Client: I have an antibody Fv designed against the sulfur carrier protein ThiS from Bacteroidales. How does it sit?

Target: MNITINDVPLTLPSGSMLSDALAAKEIKLSGIATALNGTVIPAGRRQSTPLSEGDKIVIIKAFYGG

Starting design: VH: QVQLQESGPGLVKPSETLSLTCTVSGGSVSDSWYKWGWIRQPPGKGLEWIGSIDYSGSTYYNPSLKSRVTISVDTSKNQFSLKMNSMTAADTAVYYCARGRTVLVEGPSPAVGLYWSYWGQGTLVTVSS VL: QSALTQPPSVSGAPGQRVAISCTGSSAIDPDIFVVHWYQQLPRTAPKLLIYGNSKRPSGVPDRFSGSQSGTSASLVITGLQPEDEADYFCQSFDSSLDALVFGTGTKVTVL

Backbone model:
Amino acid sequence: MNITINDVPLTLPSGSMLSDALAAKEIKLSGIATALNGTVIPAGRRQSTPLSEGDKIVIIKAFYGG
Amino acid sequence: QVQLQESGPGLVKPSETLSLTCTVSGGSVSDSWYKWGWIRQPPGKGLEWIGSIDYSGSTYYNPSLKSRVTISVDTSKNQFSLKMNSMTAADTAVYYCARGRTVLVEGPSPAVGLYWSYWGQGTLVTVSS
Amino acid sequence: QSALTQPPSVSGAPGQRVAISCTGSSAIDPDIFVVHWYQQLPRTAPKLLIYGNSKRPSGVPDRFSGSQSGTSASLVITGLQPEDEADYFCQSFDSSLDALVFGTGTKVTVL
Repeated sequence: MNITINDVPLTLPSGSMLSDALAAKEIKLSGIATALNGTVIPAGRRQSTPLSEGDKIVIIKAFYGG
Repeated sequence: QVQLQESGPGLVKPSETLSLTCTVSGGSVSDSWYKWGWIRQPPGKGLEWIGSIDYSGSTYYNPSLKSRVTISVDTSKNQFSLKMNSMTAADTAVYYCARGRTVLVEGPSPAVGLYWSYWGQGTLVTVSS
Repeated sequence: QSALTQPPSVSGAPGQRVAISCTGSSAIDPDIFVVHWYQQLPRTAPKLLIYGNSKRPSGVPDRFSGSQSGTSASLVITGLQPEDEADYFCQSFDSSLDALVFGTGTKVTVL
């Protein structure tokens, strides 16, 4: 399936989670917030948030914890 | 509907430690969607953010207060707490607990904000000798 | 110098439009400037009115609207009503202070 992280394309296996996308790009997890299709997903839910074709992930520096 | 209630002493002597507790009902302090915060307001003045804590126990403090503030969570009682050392007359204020959440603002420079959707009624703490 | 400056007071007659500005200091970073607004009725806790610059929580009338540009934000009240007489505070993050900050506050008076 094809998704984007900060407008950069990424191809992942069907059934991948938000945490899998972050791992595939080797994203440093401390001090960030992640949003999926406009909704901020807290760090504790990244491993249980499934991805779908065309999903848009935005990674943002979090100043007060994400 | 979530409700928050502050409890603790209304009078604190100078140099002593303030200890306040916020009891949460209709929701859980362990819920990963939310942050839990303390905000204060001196009588007739504006609002000051003290700090916050999330579901994992991670804390974030106003640097102007950080040296004397501790925020903690007790999941078994569904509560979170504020301790503030070395109280002075300048610390006289109404103390609020609040539930917060983050929001994405999309655009050419996307940004995240933290806002406080539900507040307790507040408790007045007077620091007097 | 306050990080977020608001006019101390604004006033209007019932049915009129009032606007409340929230102006960031030169230290405010416009790339991360997200503004929320709170209404505080006399002797009560603040209540969330607008979040994420312009989003309105359920139960807030559509006569309240928010906007943001650069390091400034505005809350607009149309169709002003007597129950709108309150203090209003903006809130954002100040990276130079590494803190959430509230504006100086605006008293709205309904004439």

Consultant: All the structures and binding effects here are computed, not measured. Numbering runs sequentially along each chain.

Heavy CDR-H1 meets target R45, with heavy D31 forming a salt bridge and heavy W33 lying alongside. CDR-H3 covers a hydrophobic patch around target A33, A35, V40, V58 and I60. Both chains gather around the target's tail at F63 and Y64. This design is our first reference.

Client: Heavy T102 touches target V40, while heavy L114 touches target Y64 and makes a backbone hydrogen bond to it. Do heavy T102->M and L114->F make the binder stick better?

Consultant: Yes, predicted binding improves, and this becomes the reference. Heavy M102 still meets target V40, while heavy F114 has no steady contact in this model. Methionine may suit the nonpolar valine better than threonine does, but neither mutation can be credited alone.

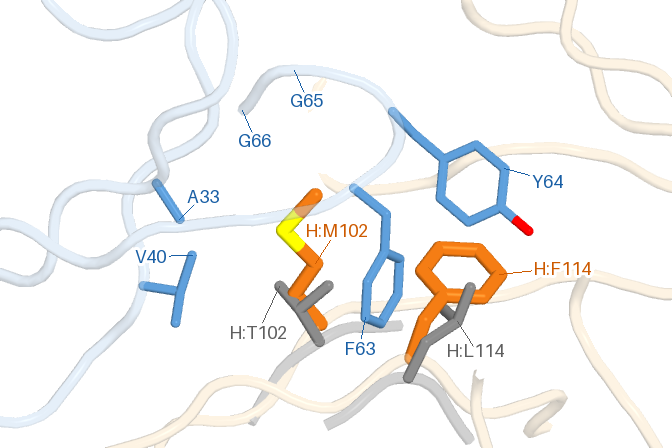
Heavy T102->M and L114->F near target V40 and Y64, with old side chains gray, new ones orange and target residues blue. Throughout, dashed lines are the polar contacts of just the one model drawn; a bond that most other predictions lack is treated as absent in the text.

Client: Heavy Y60 rests on target Y64 and hydrogen-bonds to its backbone; light F93 touches target F63 and Y64. What is the effect of heavy Y60->D with light F93->V?

Consultant: Neutral, by prediction, so the reference stays. Heavy D60 touches target Y64 without the hydrogen bond, and light V93 only grazes both rings. New contacts elsewhere, including light D98 against target F63, may compensate.

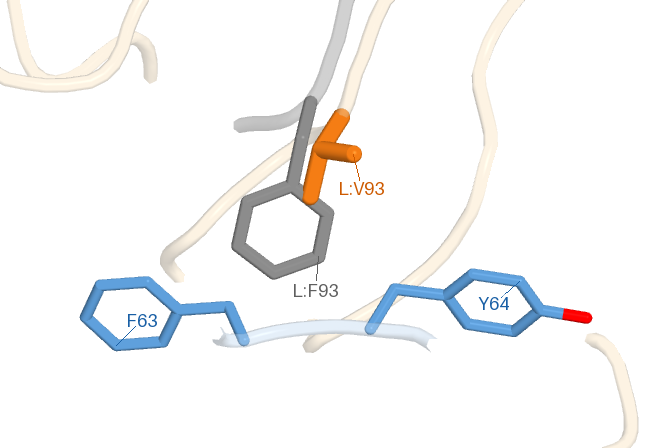
Light F93->V beside target F63 and Y64.

Client: Heavy L104 touches only target G38 in the reference. Which direction does binding move with heavy L104->F plus Y60->D, again replacing that partner of target Y64?

Consultant: Upward in the model, and both mutations carry forward. Heavy D60 stays against target Y64, while heavy F104 spans target A35, G38, V58 and I60. Small alanine and glycine plausibly leave room for a ring to reach the branched side chains, though that mutation is not tested alone.

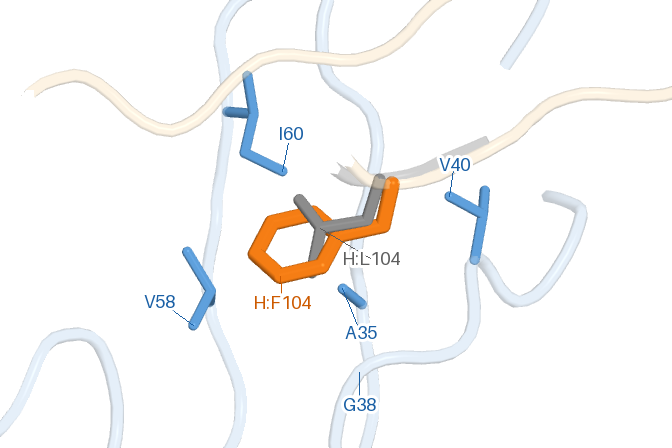
Heavy L104->F among target A35, G38, V58 and I60.

Client: Heavy M102 touches target V40 and G65, and heavy A111 grazes target I60. Do heavy M102->P and A111->S strengthen binding?

Consultant: No, predicted binding stays roughly level, and neither is kept. Heavy P102 retains only target V40, and heavy S111 remains marginal. A new hydrogen bond from heavy R101 to the target V40 backbone may offset the shorter reach.

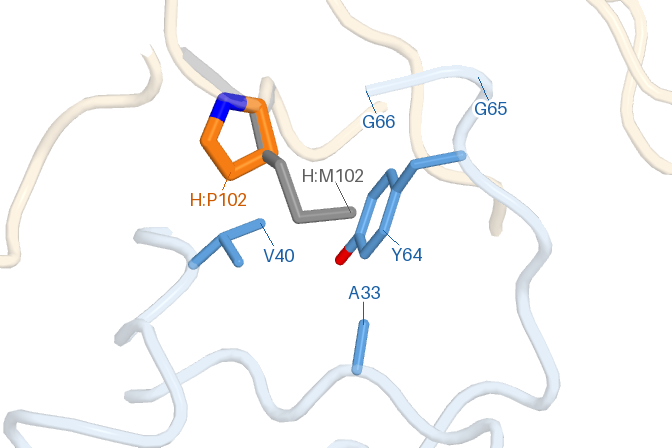
Heavy M102->P near target V40 and G65.

Client: Heavy D31 pairs with target R45, and light L100 lies against target Y64. What is the effect of heavy D31->T with light L100->R?

Consultant: Strongly negative in the prediction. Heavy T31 has no lasting contact, light R100 hydrogen-bonds to the target G65 backbone, and heavy W33 loses target T39 and I41. Losing the salt bridge may be costly, as may placing a charge beside the aromatic tail. The reference stands.

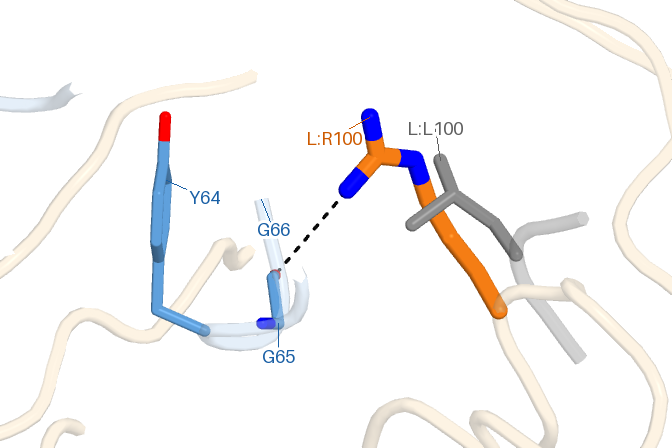
Light L100->R near target Y64, G65 and G66.

Client: Heavy V112 sits against target A33 and I60. Which way does binding move with heavy V112->W?

Consultant: Sharply downward, as modelled, so valine stays. The complex cannot be placed with confidence, leaving no contacts to interpret. Tryptophan may simply be too large.

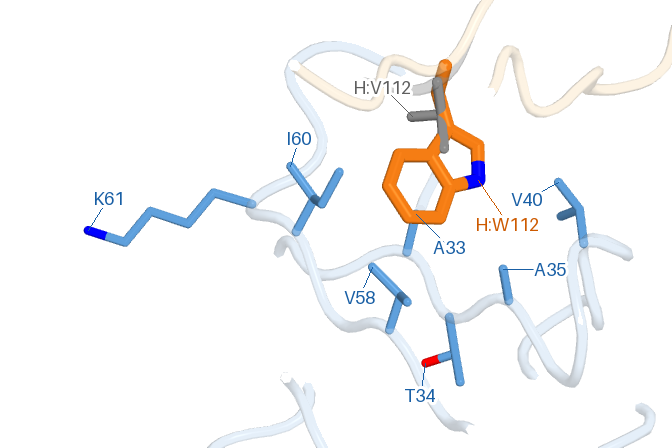
Heavy V112->W with target A33, V40 and I60.

Client: Does heavy V112->F, at that same site, improve binding alongside heavy F104->M, which replaces the ring on target A35, G38, V58 and I60?

Consultant: No, predicted binding is far worse, and both are dropped. Heavy M104 keeps only target G38 and V58, while heavy F112 adds target T34, A35 and V40. Touching more need not mean fitting better: the ring may crowd the loop, although the methionine could share the blame.

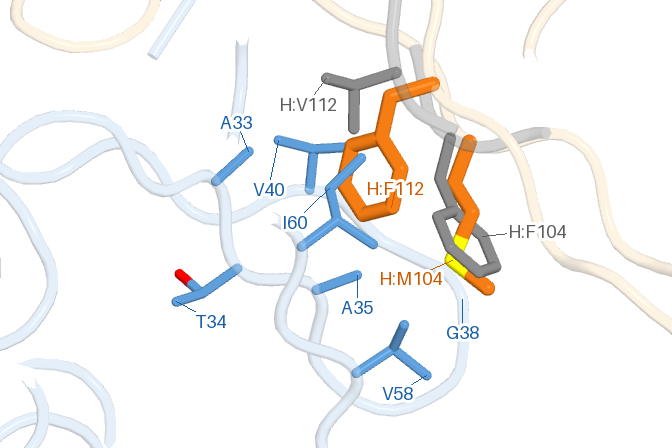
Heavy V112->F and F104->M near target A33, A35, V58 and I60.

Client: What is the effect of heavy V112->I alone, where valine meets target A33 and I60?

Consultant: Negative, by computation, so the reference holds. Isoleucine touches the same residues, so contacts do not explain the loss. Since every larger replacement appears in a poorer design, a tight size limit seems likely.

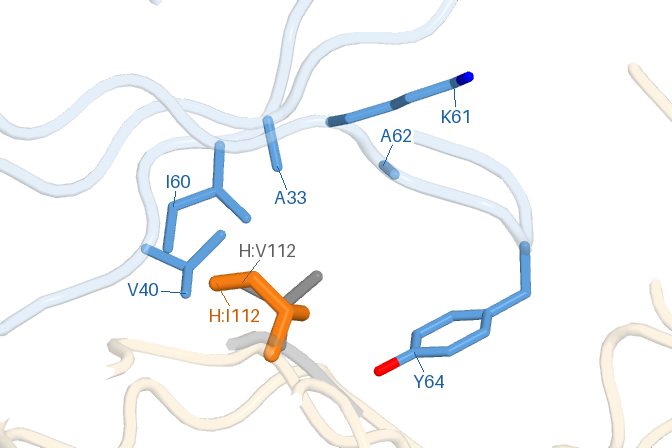
Heavy V112->I beside target A33 and I60.

Client: Heavy W33 covers target T39, I41, P42 and R45, and light F93 meets target F63 and Y64. Where does binding go with heavy W33->Y and light F93->S?

Consultant: Steeply downward in the prediction, and neither is kept. Heavy Y33 reaches only target P42 and R45, while light S93 just brushes target Y64. Shedding nonpolar contact at both sites probably accounts for the drop.

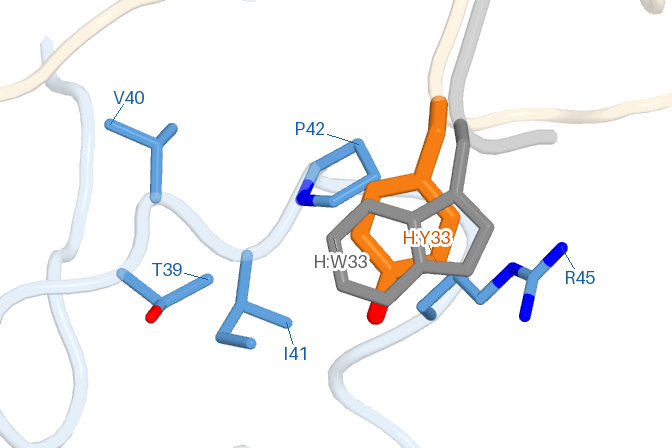
Heavy W33->Y beside target T39, I41, P42 and R45.

Client: Heavy Y55 rests on target G44. Does heavy Y55->H help the binder stick when paired with heavy W33->Y on that same target patch?

Consultant: No, modelled binding is worse, and the reference is unchanged. Heavy Y33 again misses target T39 and I41, and heavy H55 makes no stable contact. The smaller rings seem to cover this surface less well.

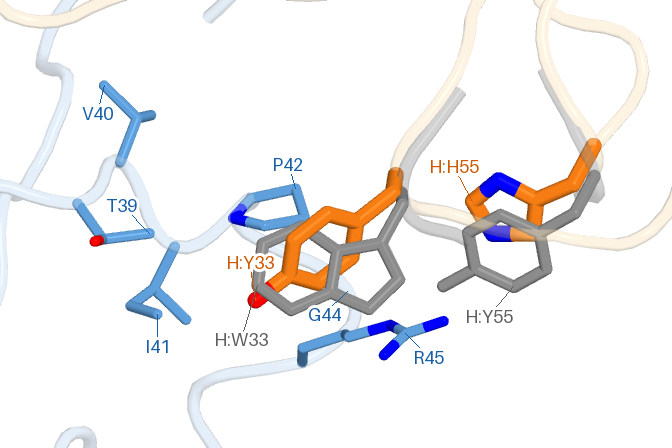
Heavy W33->Y and Y55->H near target I41, P42, G44 and R45.

Client: And the effect of heavy W33->Y with light F93->Y, which alters the ring against target F63 and Y64?

Consultant: Negative, as predicted binding goes, so both are discarded. Light Y93 keeps both partners, but heavy Y33 holds only target P42 and R45, and heavy Y55 loses target G44. The missing tryptophan is the common suspect across these designs, though none isolates it.

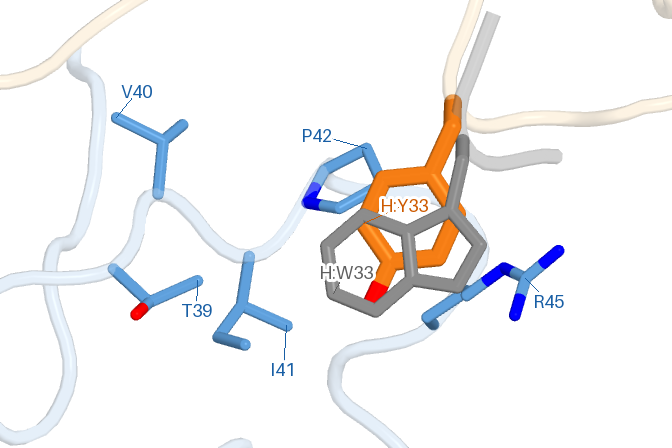
Heavy W33->Y with target T39, I41, P42 and R45.

Client: Heavy S52 hydrogen-bonds to target Y64, and heavy F114 now leans on it. Which direction does binding take with heavy S52->W and F114->Y?

Consultant: Far downward in the model, so the reference remains. Both new rings touch target Y64, but the serine's hydrogen bond is gone. That loss, or crowding around the target tyrosine, could be responsible.

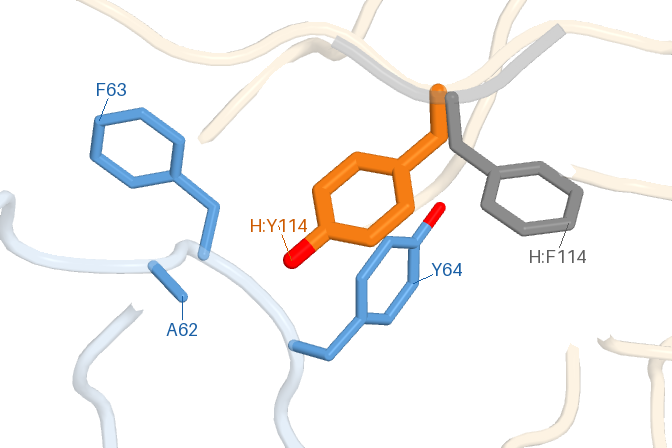
Heavy F114->Y near target A62, F63 and Y64.

Client: Light F93 still contacts target F63 and Y64. Does light F93->V by itself make the binder stick better?

Consultant: Yes, predicted binding improves, giving a new reference. Light V93 touches both rings, heavy K35 gains a hydrogen bond to the target Y64 backbone, and heavy W49 meets target F63. Elsewhere, heavy S32 gains target G44 and heavy W33 loses target T39.

A smaller, still nonpolar side chain may let the tail settle closer to the heavy chain. The earlier neutral design introduces this mutation together with heavy Y60->D and lacks heavy F104, so the comparisons differ.

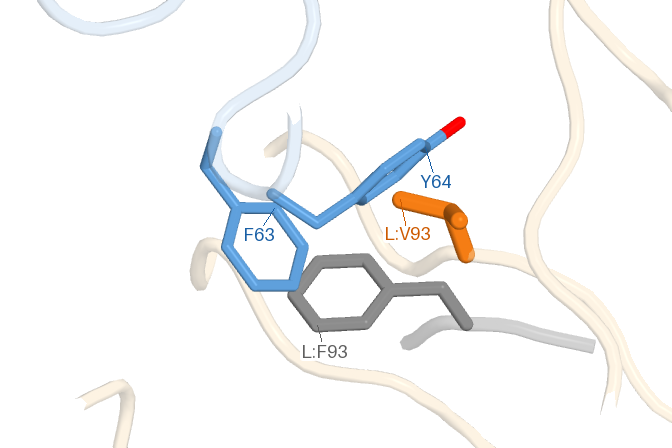
Light F93->V next to target F63 and Y64.

Client: Heavy W33 now covers target I41, P42 and R45, and heavy Y55 touches target G44. What is the effect of heavy W33->E with Y55->L?

Consultant: Strongly negative, by prediction, and neither carries forward. Heavy E33 forms a salt bridge with target R45 but gives up the nonpolar contacts, and heavy L55 finds no steady partner. Heavy K35, W49 and D60 also lose contacts with the target's tail. An added charge pair apparently cannot make up for all that.

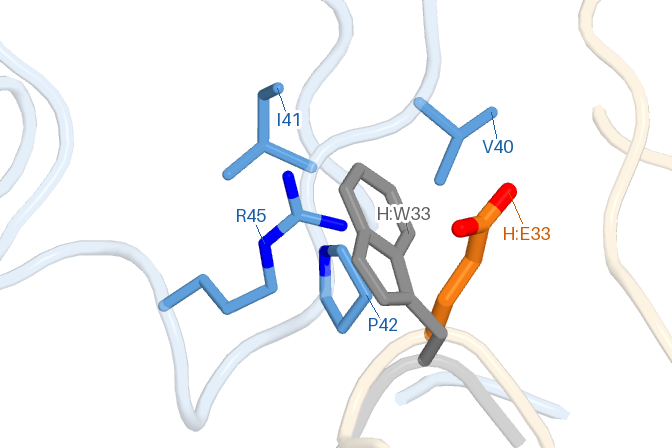
Heavy W33->E near target I41, P42 and R45.

Client: Heavy Y55 lies on target G44, while light I32 has no steady contact in the reference. Which way does binding move with heavy Y55->Q and light I32->E?

Consultant: Upward, as computed, and both are kept. Heavy Q55 only skims target G44, and light E32 has no firm partner. Heavy W33 regains target T39, while packing is lost between heavy K35 and target Y64, and between heavy V112 and target V40. These contacts do not clearly explain the gain.

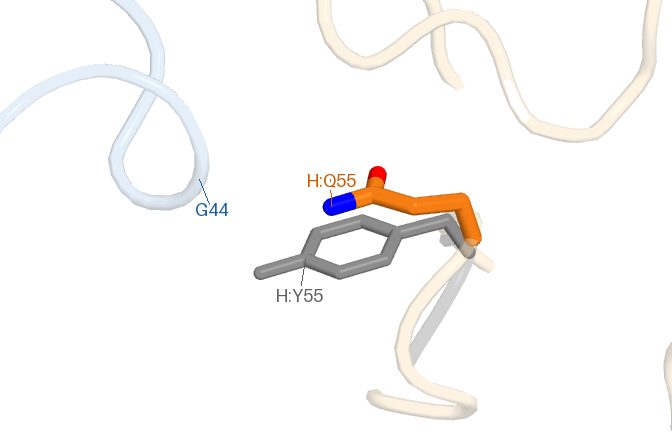
Heavy Y55->Q beside target G44.

Client: Which design is best overall?

Consultant: That one, with predicted binding far better than the start. It carries heavy Y55->Q, Y60->D, T102->M, L104->F and L114->F, plus light I32->E and F93->V, and its interface is confidently modelled.

Final design: VH: QVQLQESGPGLVKPSETLSLTCTVSGGSVSDSWYKWGWIRQPPGKGLEWIGSIDQSGSTDYNPSLKSRVTISVDTSKNQFSLKMNSMTAADTAVYYCARGRMVFVEGPSPAVGFYWSYWGQGTLVTVSS VL: QSALTQPPSVSGAPGQRVAISCTGSSAIDPDEFVVHWYQQLPRTAPKLLIYGNSKRPSGVPDRFSGSQSGTSASLVITGLQPEDEADYFCQSVDSSLDALVFGTGTKVTVL

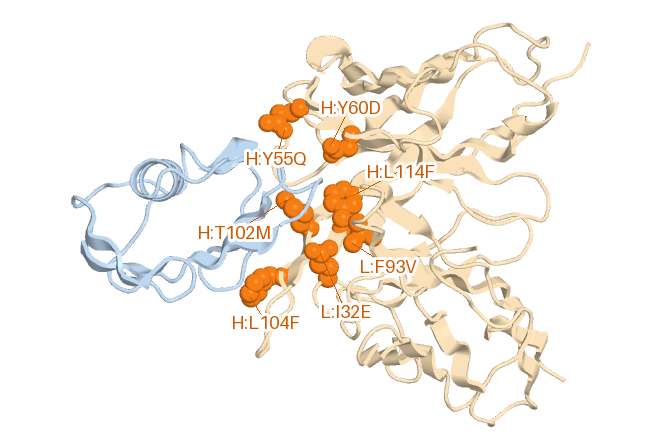
The final complex, with the target pale blue, the binder pale orange and side chains that differ from the start as orange spheres.

Client: So what does this target want from a binder?

Consultant: Around target R45, the predictions favor an acidic heavy D31, a hydrogen-bonding heavy S32 and the broad ring of heavy W33. On the hydrophobic patch, they favor designs with aromatic heavy F104, nonpolar heavy M102 and compact heavy V112. Around target F63 and Y64, they favor small, nonpolar light V93 within a lining of light L100 and heavy W49 and F114, with heavy K35 and V112 hydrogen-bonding to the tail.

They argue against enlarging heavy V112. With less certainty, because the mutations come in pairs, they also discourage shrinking heavy W33, removing the charge of heavy D31, adding bulk at heavy S52, or placing serine at light 93 or arginine at light 100.